Student: Which surface of the target does this nanobody cover? The target is a bacterial integral membrane protein: MNWLHLAAYFFGGIFLANVVPHFVSGMMGQPFQTPFAKPPGHGLSSSTVNVIWGFFNAVVGYLLVVRVGNFDLRSTRDVVALAAGALLISLRLAKHFGQFHGGNAPERS

The starting nanobody is: QVQLVESGGGLVQAEGSLRLSCLVSGDLFEYYAKGWYRQAPGKQREFVARILYNGVTTYADSVRGRFTISKDNSKKTLYLQMGSLQPEDTAVYYCRLLTDDDYWGQGTQVTVSS

Predicted starting complex, target first:
């Protein structure tokens, strides 16, 4: 069992999932929360900063999955490790951003 | 930590107006979704109004057009302007800050007499 590769897939999944909210909001021309805004993780960064931050996460995810690891899409173990990281961060992000965007308490408009 | 203190409740005649205030302690008031809920005697707590960090508001159908939610980030205060009040608006009104910990105020009584 190569623990370094499984860890790389797990954290790769984390970085790859974190691409989604920043890339999407930025490409739609919307400001969004980033670690660089003040306060970190709560304040807003411009749409352009969010696209760049999303791209940075994609690069890190690629390096972990392909350069540190040797990811095999046909390997259930590799896929589960990646998916576990992606799902974990996605649920945490949903909770975190739901505090700002109303997602934690959906109310009728 | 975070504390919410409502004020402005009281007794008012039907068709009257009241303005509720909720002072929120803490540095992150501006960013969190925040709103008002109410609970009449013997009933479940119900949604009244919500405002997001970017000013987007949502109202329950029962209060739309009569109530206005607003905020003042510099004073860390959430407001509910209640107009055209009716006896069925009688309830304890609570402010809520939608954080991970889901903070609520202690409530302020609003009583609308006929």
């Amino acid at each position: 069992m190569n623990w370094l590769h499984l860890a790389a897939y797990f954290f790769g999944g984390i970085f790859l999932a974190n691409v989604v909210p920043h890339f999407v909001s930025g490409m739609m021309g919307q400001p969004f929360q980033t670690p660089f805004a003040k306060p970190p993780g709560h304040g807003l960064s411009s749409s352009t900063v969010n696209v760049i931050w999303g791209f940075f996460n994609a690069v890190v995810g690629y390096l972990l999955v392909v350069r540190v690891g040797n990811f095999d899409l046909r390997s259930t173990r590799d896929v589960v490790a990646l998916a576990a990281g992606a799902l974990l961060i996605s649920l945490r992000l949903a909770k975190h951003f739901g505090q700002f965007h109303g997602g934690n308490a959906p109310e009728r408009s | 930590q975070v504390q919410l203190v409502e004020s402005g409740g009281g007794l008012v005649q039907a068709e009257g107006s009241l303005r509720l205030s909720c002072l929120v302690s803490g540095d992150l008031f501006e960013y969190y979704a925040k709103g008002w809920y109410r609970q009449a005697p013997g009933k479940q707590r119900e949604f009244v109004a919500r405002i997001l960090y970017n000013g987007v508001t949502t109202y329950a159908d029962s209060v739309r057009g009569r109530f206005t939610i607003s905020k003042d980030n510099s004073k860390k205060t959430l407001y509910l302007q209640m107009g055209s009040l009716q006896p069925e608006d009688t309830a304890v009104y609570y402010c809520r800050l939608l954080t991970d910990d889901d903070y609520w105020g202690q409530g302020t009584q609003v009583t609308v007499s006929s």

Tutor: It covers a loop around the target's Pro39 to Leu44, a helical stretch including Gln99, Phe100 and His101, and the tail out to Ser109. Numbering runs sequentially along each chain, with no antibody scheme. All structures and effects here are computed predictions, plausible but unverified. Each step makes swaps in the template, the best design so far.

Student: True or false: p.Tyr31Asp with p.Tyr32Ala would outperform the starting template.

Tutor: False, it is predicted to fall far behind. In the binder's CDR1, Tyr31 lies against the target's Pro39, His42, Gly43 and Phe100. Tyr32 hydrogen-bonds to His42 and also rests on Gln99 and Phe100. The variant has no reliable placement, probably because short side chains cannot replace those broad rings, though neither swap can be blamed individually.

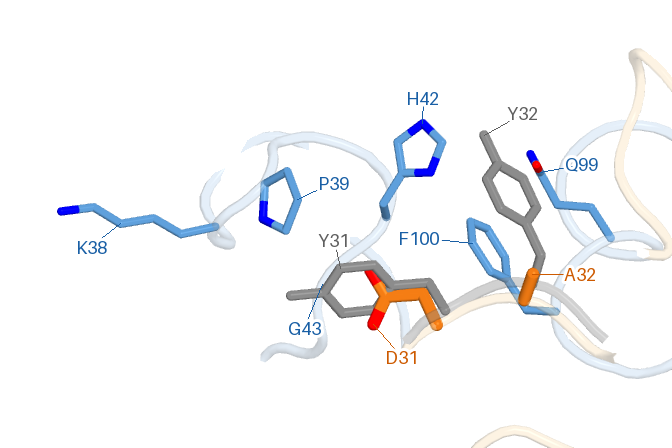
The swaps p.Tyr31Asp and p.Tyr32Ala near the target's Pro39, His42 and Phe100, with old side chains gray, new ones orange and target residues blue. Dashes in these pictures mark polar contacts in a single prediction; the discussion ignores those that don't recur across predictions.

Student: Is the binder worse after p.Leu52Asn?

Tutor: Yes, it is predicted to bind worse. Leu52, in CDR2, leans on the target's His101, and with asparagine the model finds no convincing pose. A greasy side chain may suit that ring better than a polar amide does.

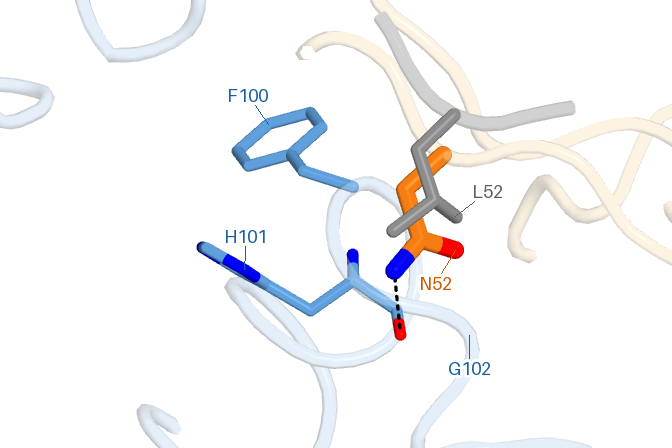
The swap p.Leu52Asn beside the target's Phe100, His101 and Gly102.

Student: What follows from pairing p.Leu52Asn with p.Thr99Pro?

Tutor: Decline, by prediction. The binder's Thr99, in CDR3, only grazes the target's Gln99, and the variant's position is uncertain. Since the asparagine is a setback alone, all we learn is that proline doesn't rescue it.

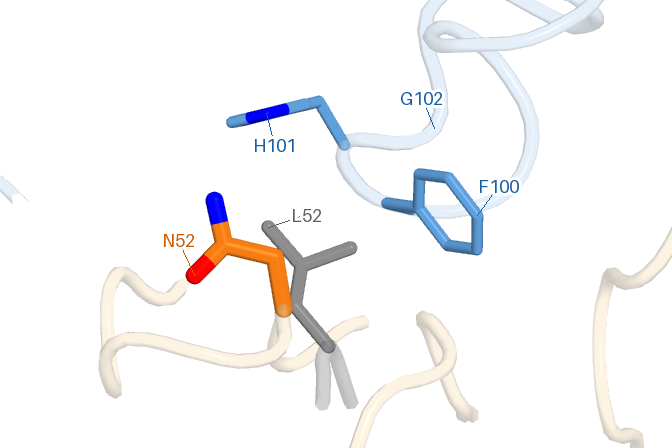
The p.Leu52Asn site with the target's Phe100 to Gly102.

Student: Can you say whether it attaches better after p.Tyr53Gln?

Tutor: No, it is expected to attach less well. Tyr53, in CDR2, nestles against the target's Leu44, Phe100 and His101. Glutamine yields no dependable pose, which suggests that this largely nonpolar patch prefers a ring to a flexible polar chain.

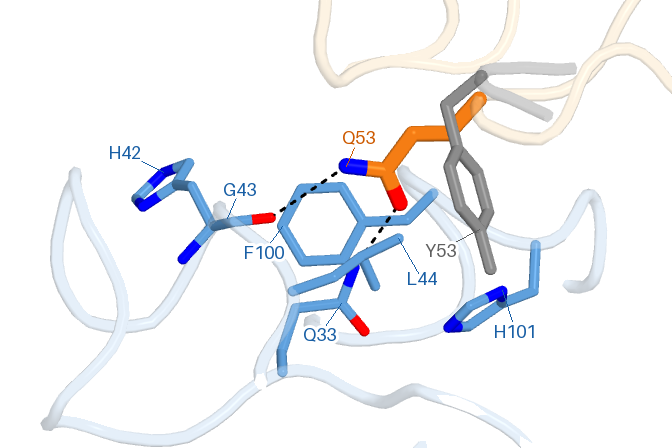
The swap p.Tyr53Gln near the target's Leu44, Phe100 and His101.

Student: True or false: p.Glu30Arg plus p.Leu52Asn would beat the template.

Tutor: False, it would underperform in the model. The binder's Glu30, in CDR1, has no lasting contact with the target. Reversing its charge evidently doesn't make up for losing leucine against His101, and the placement is again unresolved.

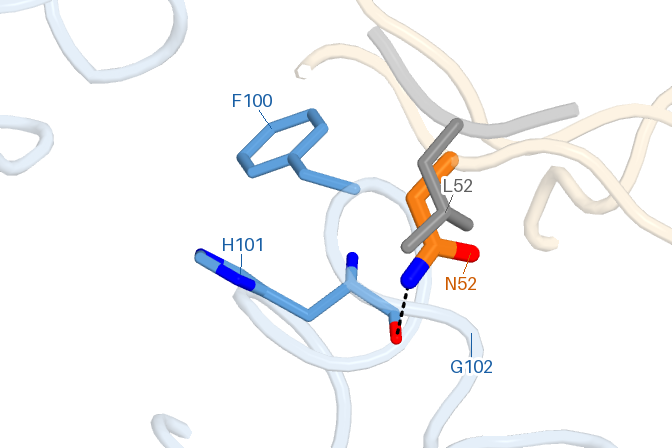
The target's His101 and its neighbours around p.Leu52Asn.

Student: Is it a worse binder with p.Tyr31Leu and p.Thr58Asp?

Tutor: Yes, the prediction is far worse, with no trustworthy pose. Leucine offers less surface than tyrosine to the target's Pro39 and Phe100. The binder's Thr58, in CDR2, touches Glu107 and Ser109, so aspartate could put like charges together. Either swap might be responsible.

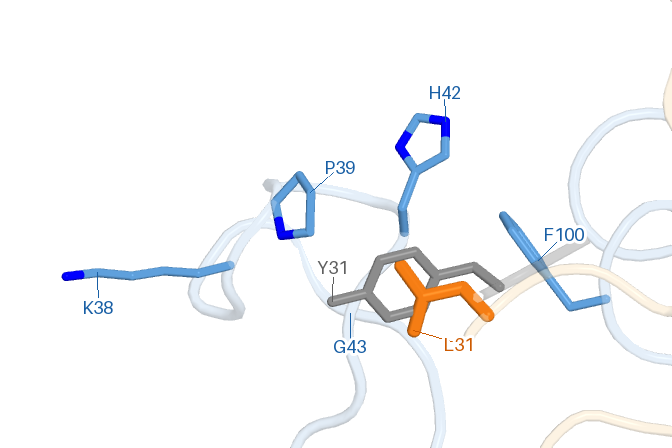
The swap p.Tyr31Leu near the target's Pro39, His42, Gly43 and Phe100.

Student: Give me a verdict on p.Tyr31Trp.

Tutor: Improvement, as computed. Tryptophan meets the same target residues as tyrosine: Pro39, His42, Gly43 and Phe100. Elsewhere, the binder's Arg50 stops packing against Glu107. No new partner explains the gain, but the larger ring may cover this patch more fully. Trp31 enters the template.

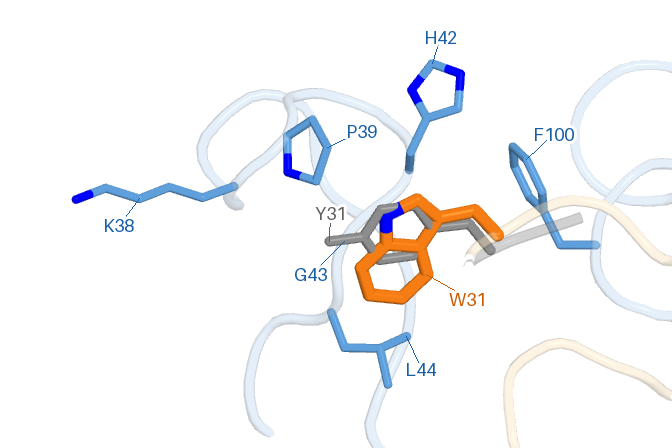
The swap p.Tyr31Trp with the target's Pro39, His42, Gly43 and Phe100.

Student: Does it attach better after p.Tyr53Phe together with p.Asp100Gly?

Tutor: Yes, it is predicted to attach better, and both swaps carry forward. Phe53 keeps the contacts with the target's Leu44, Phe100 and His101, so the hydroxyl seems dispensable. In CDR3, Asp100 lies against the target's Lys95 and Gln99, with a backbone hydrogen bond to the latter, whereas glycine merely brushes Asn104.

The binder's Thr99 now settles on Gln99 and bonds through its backbone to Asn104, while Arg50 loses its bond to the backbone of Ala105. Glycine may let CDR3 rearrange, but the credit can't be divided between the swaps.

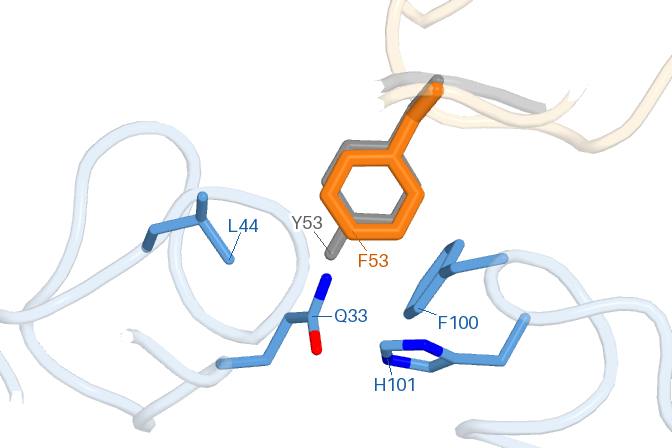
The swap p.Tyr53Phe among the target's Gln33, Leu44, Phe100 and His101.

Student: True or false: p.Leu52Asn would outperform this updated template.

Tutor: False, it is predicted to underperform badly. Leucine still rests on the target's His101 in the template, and asparagine again leaves the complex poorly defined. The apparent preference for a nonpolar contact survives the change next door.

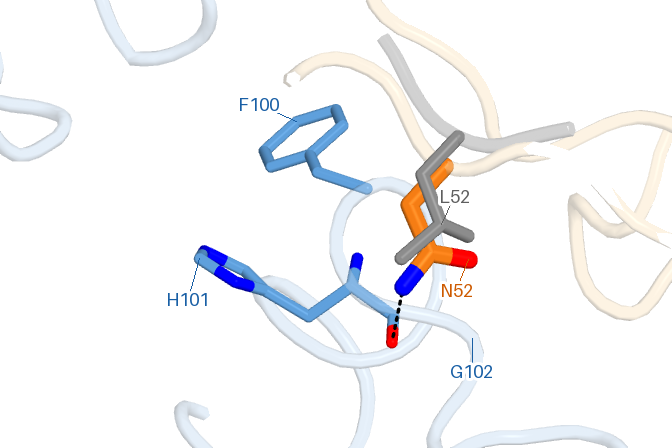
The swap p.Leu52Asn in the updated template, by the target's His101 and Gly102.

Student: Does p.Arg96Tyr make it a worse binder?

Tutor: Yes, in the model it binds worse. Arg96, in CDR3, only skims the target's Ala105 and Glu107, and tyrosine makes no persistent contact. The framework's Tyr37 loses its hydrogen bond to Glu107, Thr58 leaves Ser109, and Thr99 stops packing on Gln99. Arginine's positive charge may help keep the glutamate in position.

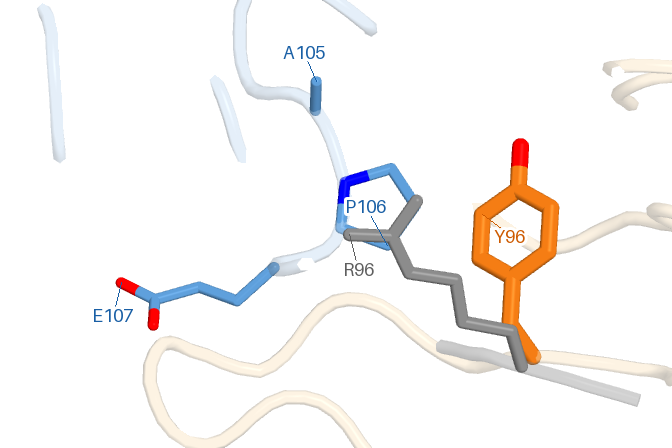
The swap p.Arg96Tyr near the target's Ala105, Pro106 and Glu107.

Student: How would you sum up p.Arg50His with p.Phe53Asn?

Tutor: A steep predicted decline. In this template, CDR2's Arg50 lightly touches the target's Gly102, Ala105, Pro106 and Glu107. Histidine is shorter and mostly uncharged, while asparagine removes the ring facing Leu44, Phe100 and His101. No credible pose emerges, and both losses may contribute.

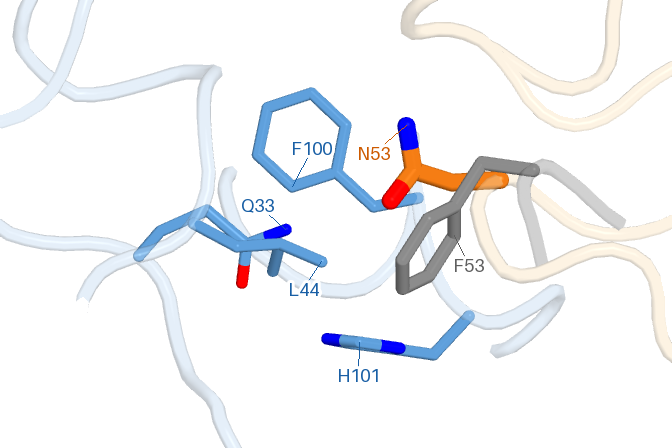
The swap p.Phe53Asn facing the target's Leu44, Phe100 and His101.

Student: Would it attach better with p.Thr58Met and p.Thr99Gln?

Tutor: Yes, better attachment is predicted, and both join the template. Thr58 currently rests only on the target's Ser109, while the longer methionine also reaches Glu107. At binder position 99, glutamine gives up threonine's packing on the target's Gln99 and the backbone bond to Asn104, leaving a faint touch.

Elsewhere, the binder's Tyr32 regains its packing and hydrogen bond with His42, and Arg50 bonds to the backbone of Gly102. Methionine's reach is a tempting explanation, but neither swap is tested alone.

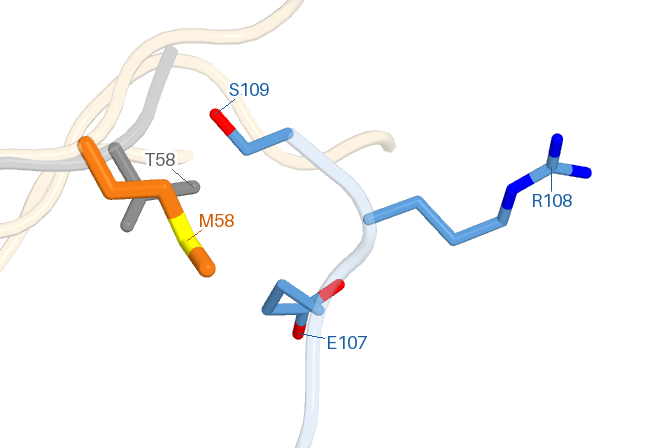
The swap p.Thr58Met alongside the target's Glu107, Arg108 and Ser109.

Student: True or false: the p.Leu28Ile variant would outperform the template.

Tutor: False, it is expected to underperform. Leu28, in CDR1, sits against the target's Pro39 and His42. Isoleucine holds no stable contact, and Arg50 also stops packing on Ala105. The two side chains are equally large, but branching nearer the backbone may deny isoleucine the same fit.

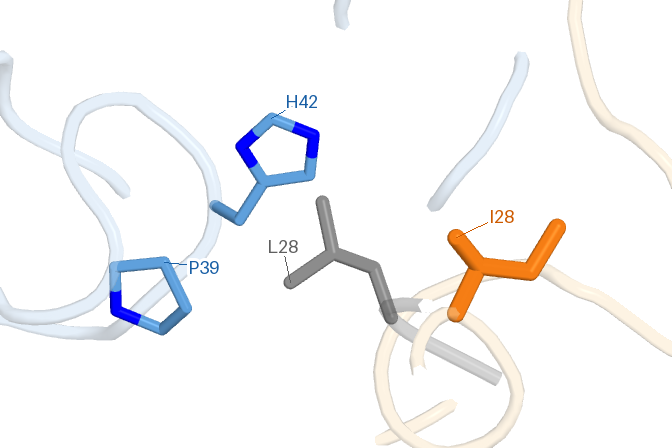
The swap p.Leu28Ile beside the target's Pro39 and His42.

Student: Is the binder worse after p.Arg50Val?

Tutor: Yes, far worse by prediction. Arg50 now hydrogen-bonds to the target's backbone at Gly102 and Ala105, lies against Ala105 and forms a salt bridge with Glu107. Valine has no charge or side-chain hydrogen-bond donors and little reach, which probably explains why the model can't place the variant reliably.

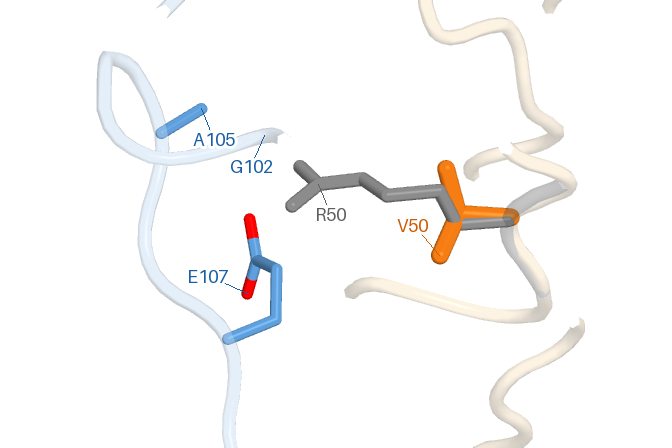
The swap p.Arg50Val, overlaid on the template's pose, with the target's Gly102, Ala105 and Glu107.

Student: A verdict on p.Leu52Asn combined with p.Phe53Tyr?

Tutor: Decline, the model says. Here Asn52 stays against the target's His101 and hydrogen-bonds to its backbone. Tyr53 keeps phenylalanine's partners and adds a main-chain bond with Phe100. Arg50, however, swaps its bond to Gly102 for simple packing and stops packing on Ala105. The contacts don't clearly explain the result, though burying a polar amide may cost more than its hydrogen bond repays.

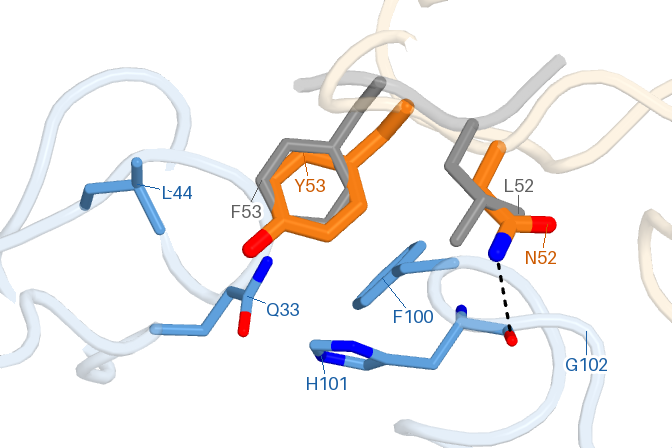
The swaps p.Phe53Tyr and p.Leu52Asn near the target's Leu44, Phe100 and His101.

Student: Does it attach any better after p.Leu28Ala and p.Phe53Ser?

Tutor: No, it is predicted to attach far less well. Ala28 no longer holds the target's Pro39 and His42. Ser53 makes hydrogen bonds to Gln33 and the backbone of Phe100, and still touches Phe100, but abandons Leu44 and His101. The new bonds apparently can't offset the nonpolar surface lost across the two sites.

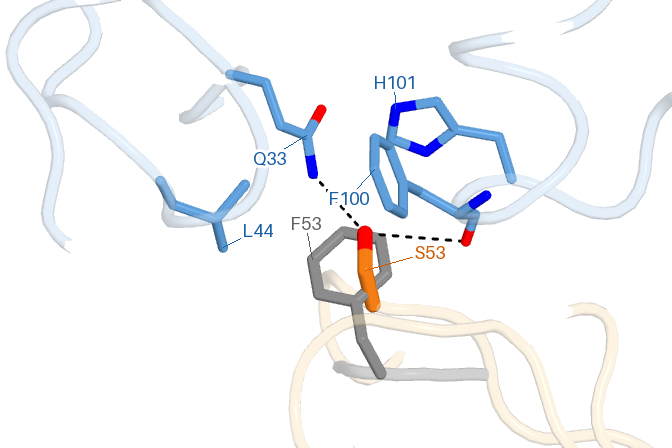
The swap p.Phe53Ser with the target's Gln33, Leu44, Phe100 and His101.

Student: True or false: p.Leu52Thr with p.Arg96Phe would beat the template.

Tutor: False, it trails by a wide margin in the predictions. Thr52 still meets the target's His101, and Phe96 packs on Ala105, which arginine only grazes. Elsewhere Arg50 gains packing on Gly102, Leu98 on Asn104, and Phe53 a main-chain bond with Phe100. But the binder's Trp31 parts from Phe100, and Tyr37 loses its hold on Glu107. That bond also breaks with tyrosine at position 96, hinting that arginine supports it, although Thr52 may share the blame for the decline.

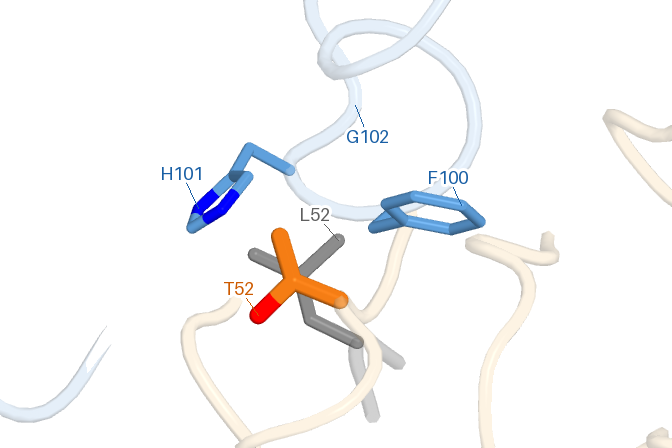
The swap p.Leu52Thr next to the target's Phe100, His101 and Gly102.

Student: Is it a worse binder after p.Tyr32Thr and p.Phe53Val?

Tutor: Yes, it is predicted to bind much worse, with no clear pose. Tyr32 spans the target's His42, Gln99 and Phe100, and Phe53 covers Leu44, Phe100 and His101. Short, branched replacements probably leave gaps, even though valine is nonpolar, but their separate effects are unknown.

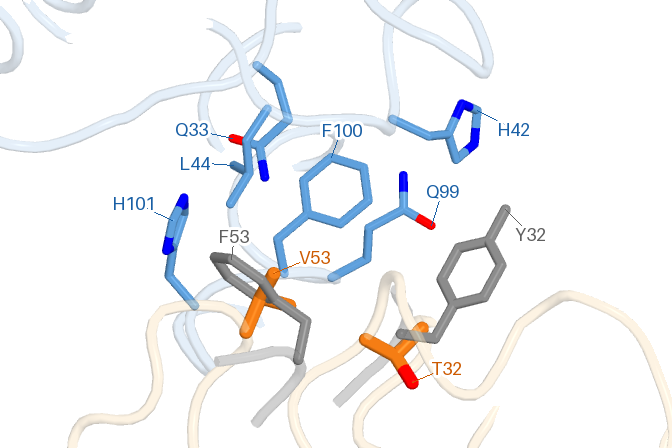
The swaps p.Phe53Val and p.Tyr32Thr around the target's His42, Leu44, Gln99, Phe100 and His101.

Student: Which design comes out best overall?

Tutor: The template carrying p.Tyr31Trp, p.Tyr53Phe, p.Thr58Met, p.Thr99Gln and p.Asp100Gly. It is predicted to bind far better than the start, with a confidently modelled interface: QVQLVESGGGLVQAEGSLRLSCLVSGDLFEWYAKGWYRQAPGKQREFVARILFNGVTMYADSVRGRFTISKDNSKKTLYLQMGSLQPEDTAVYYCRLLQGDDYWGQGTQVTVSS

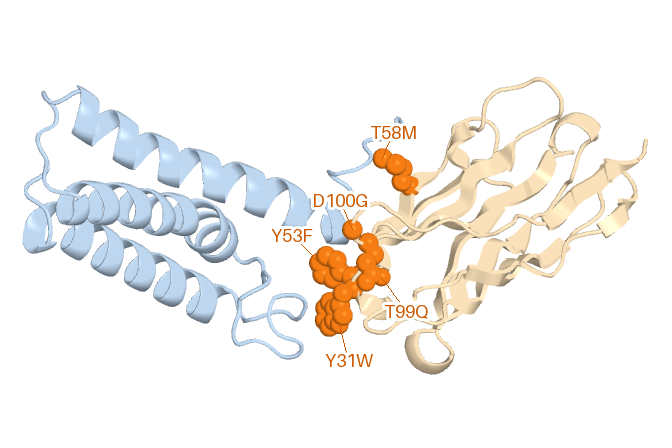
The whole final complex, with the target pale blue, the binder pale orange and side chains that differ from the start as orange spheres.

Student: So what does this target want from a binder?

Tutor: The predictions favor aromatic rings around the target's Phe100: tryptophan at binder position 31, tyrosine at 32 and phenylalanine at 53. They favor leucine at 28, against Pro39 and His42, and at 52, against His101.

Along the tail, they favor Arg50 bonding to the target's backbone and Glu107, with Tyr37 and Phe47 also meeting that glutamate and Arg96 nearby. The binder's Ala33 and Gly100 bond through their backbones to the target's Gln99, Leu98 rests on Gly102 and Ala105, and Asp101 pairs with Lys95. The binder's Phe53, Met58, Gln99 and Gly100 are favored only as parts of paired swaps.

The predictions argue against shrinking the rings, making position 52 polar, trading Leu28 for even a close relative, or replacing either arginine. Here, extra hydrogen bonds do not appear to compensate for lost nonpolar packing.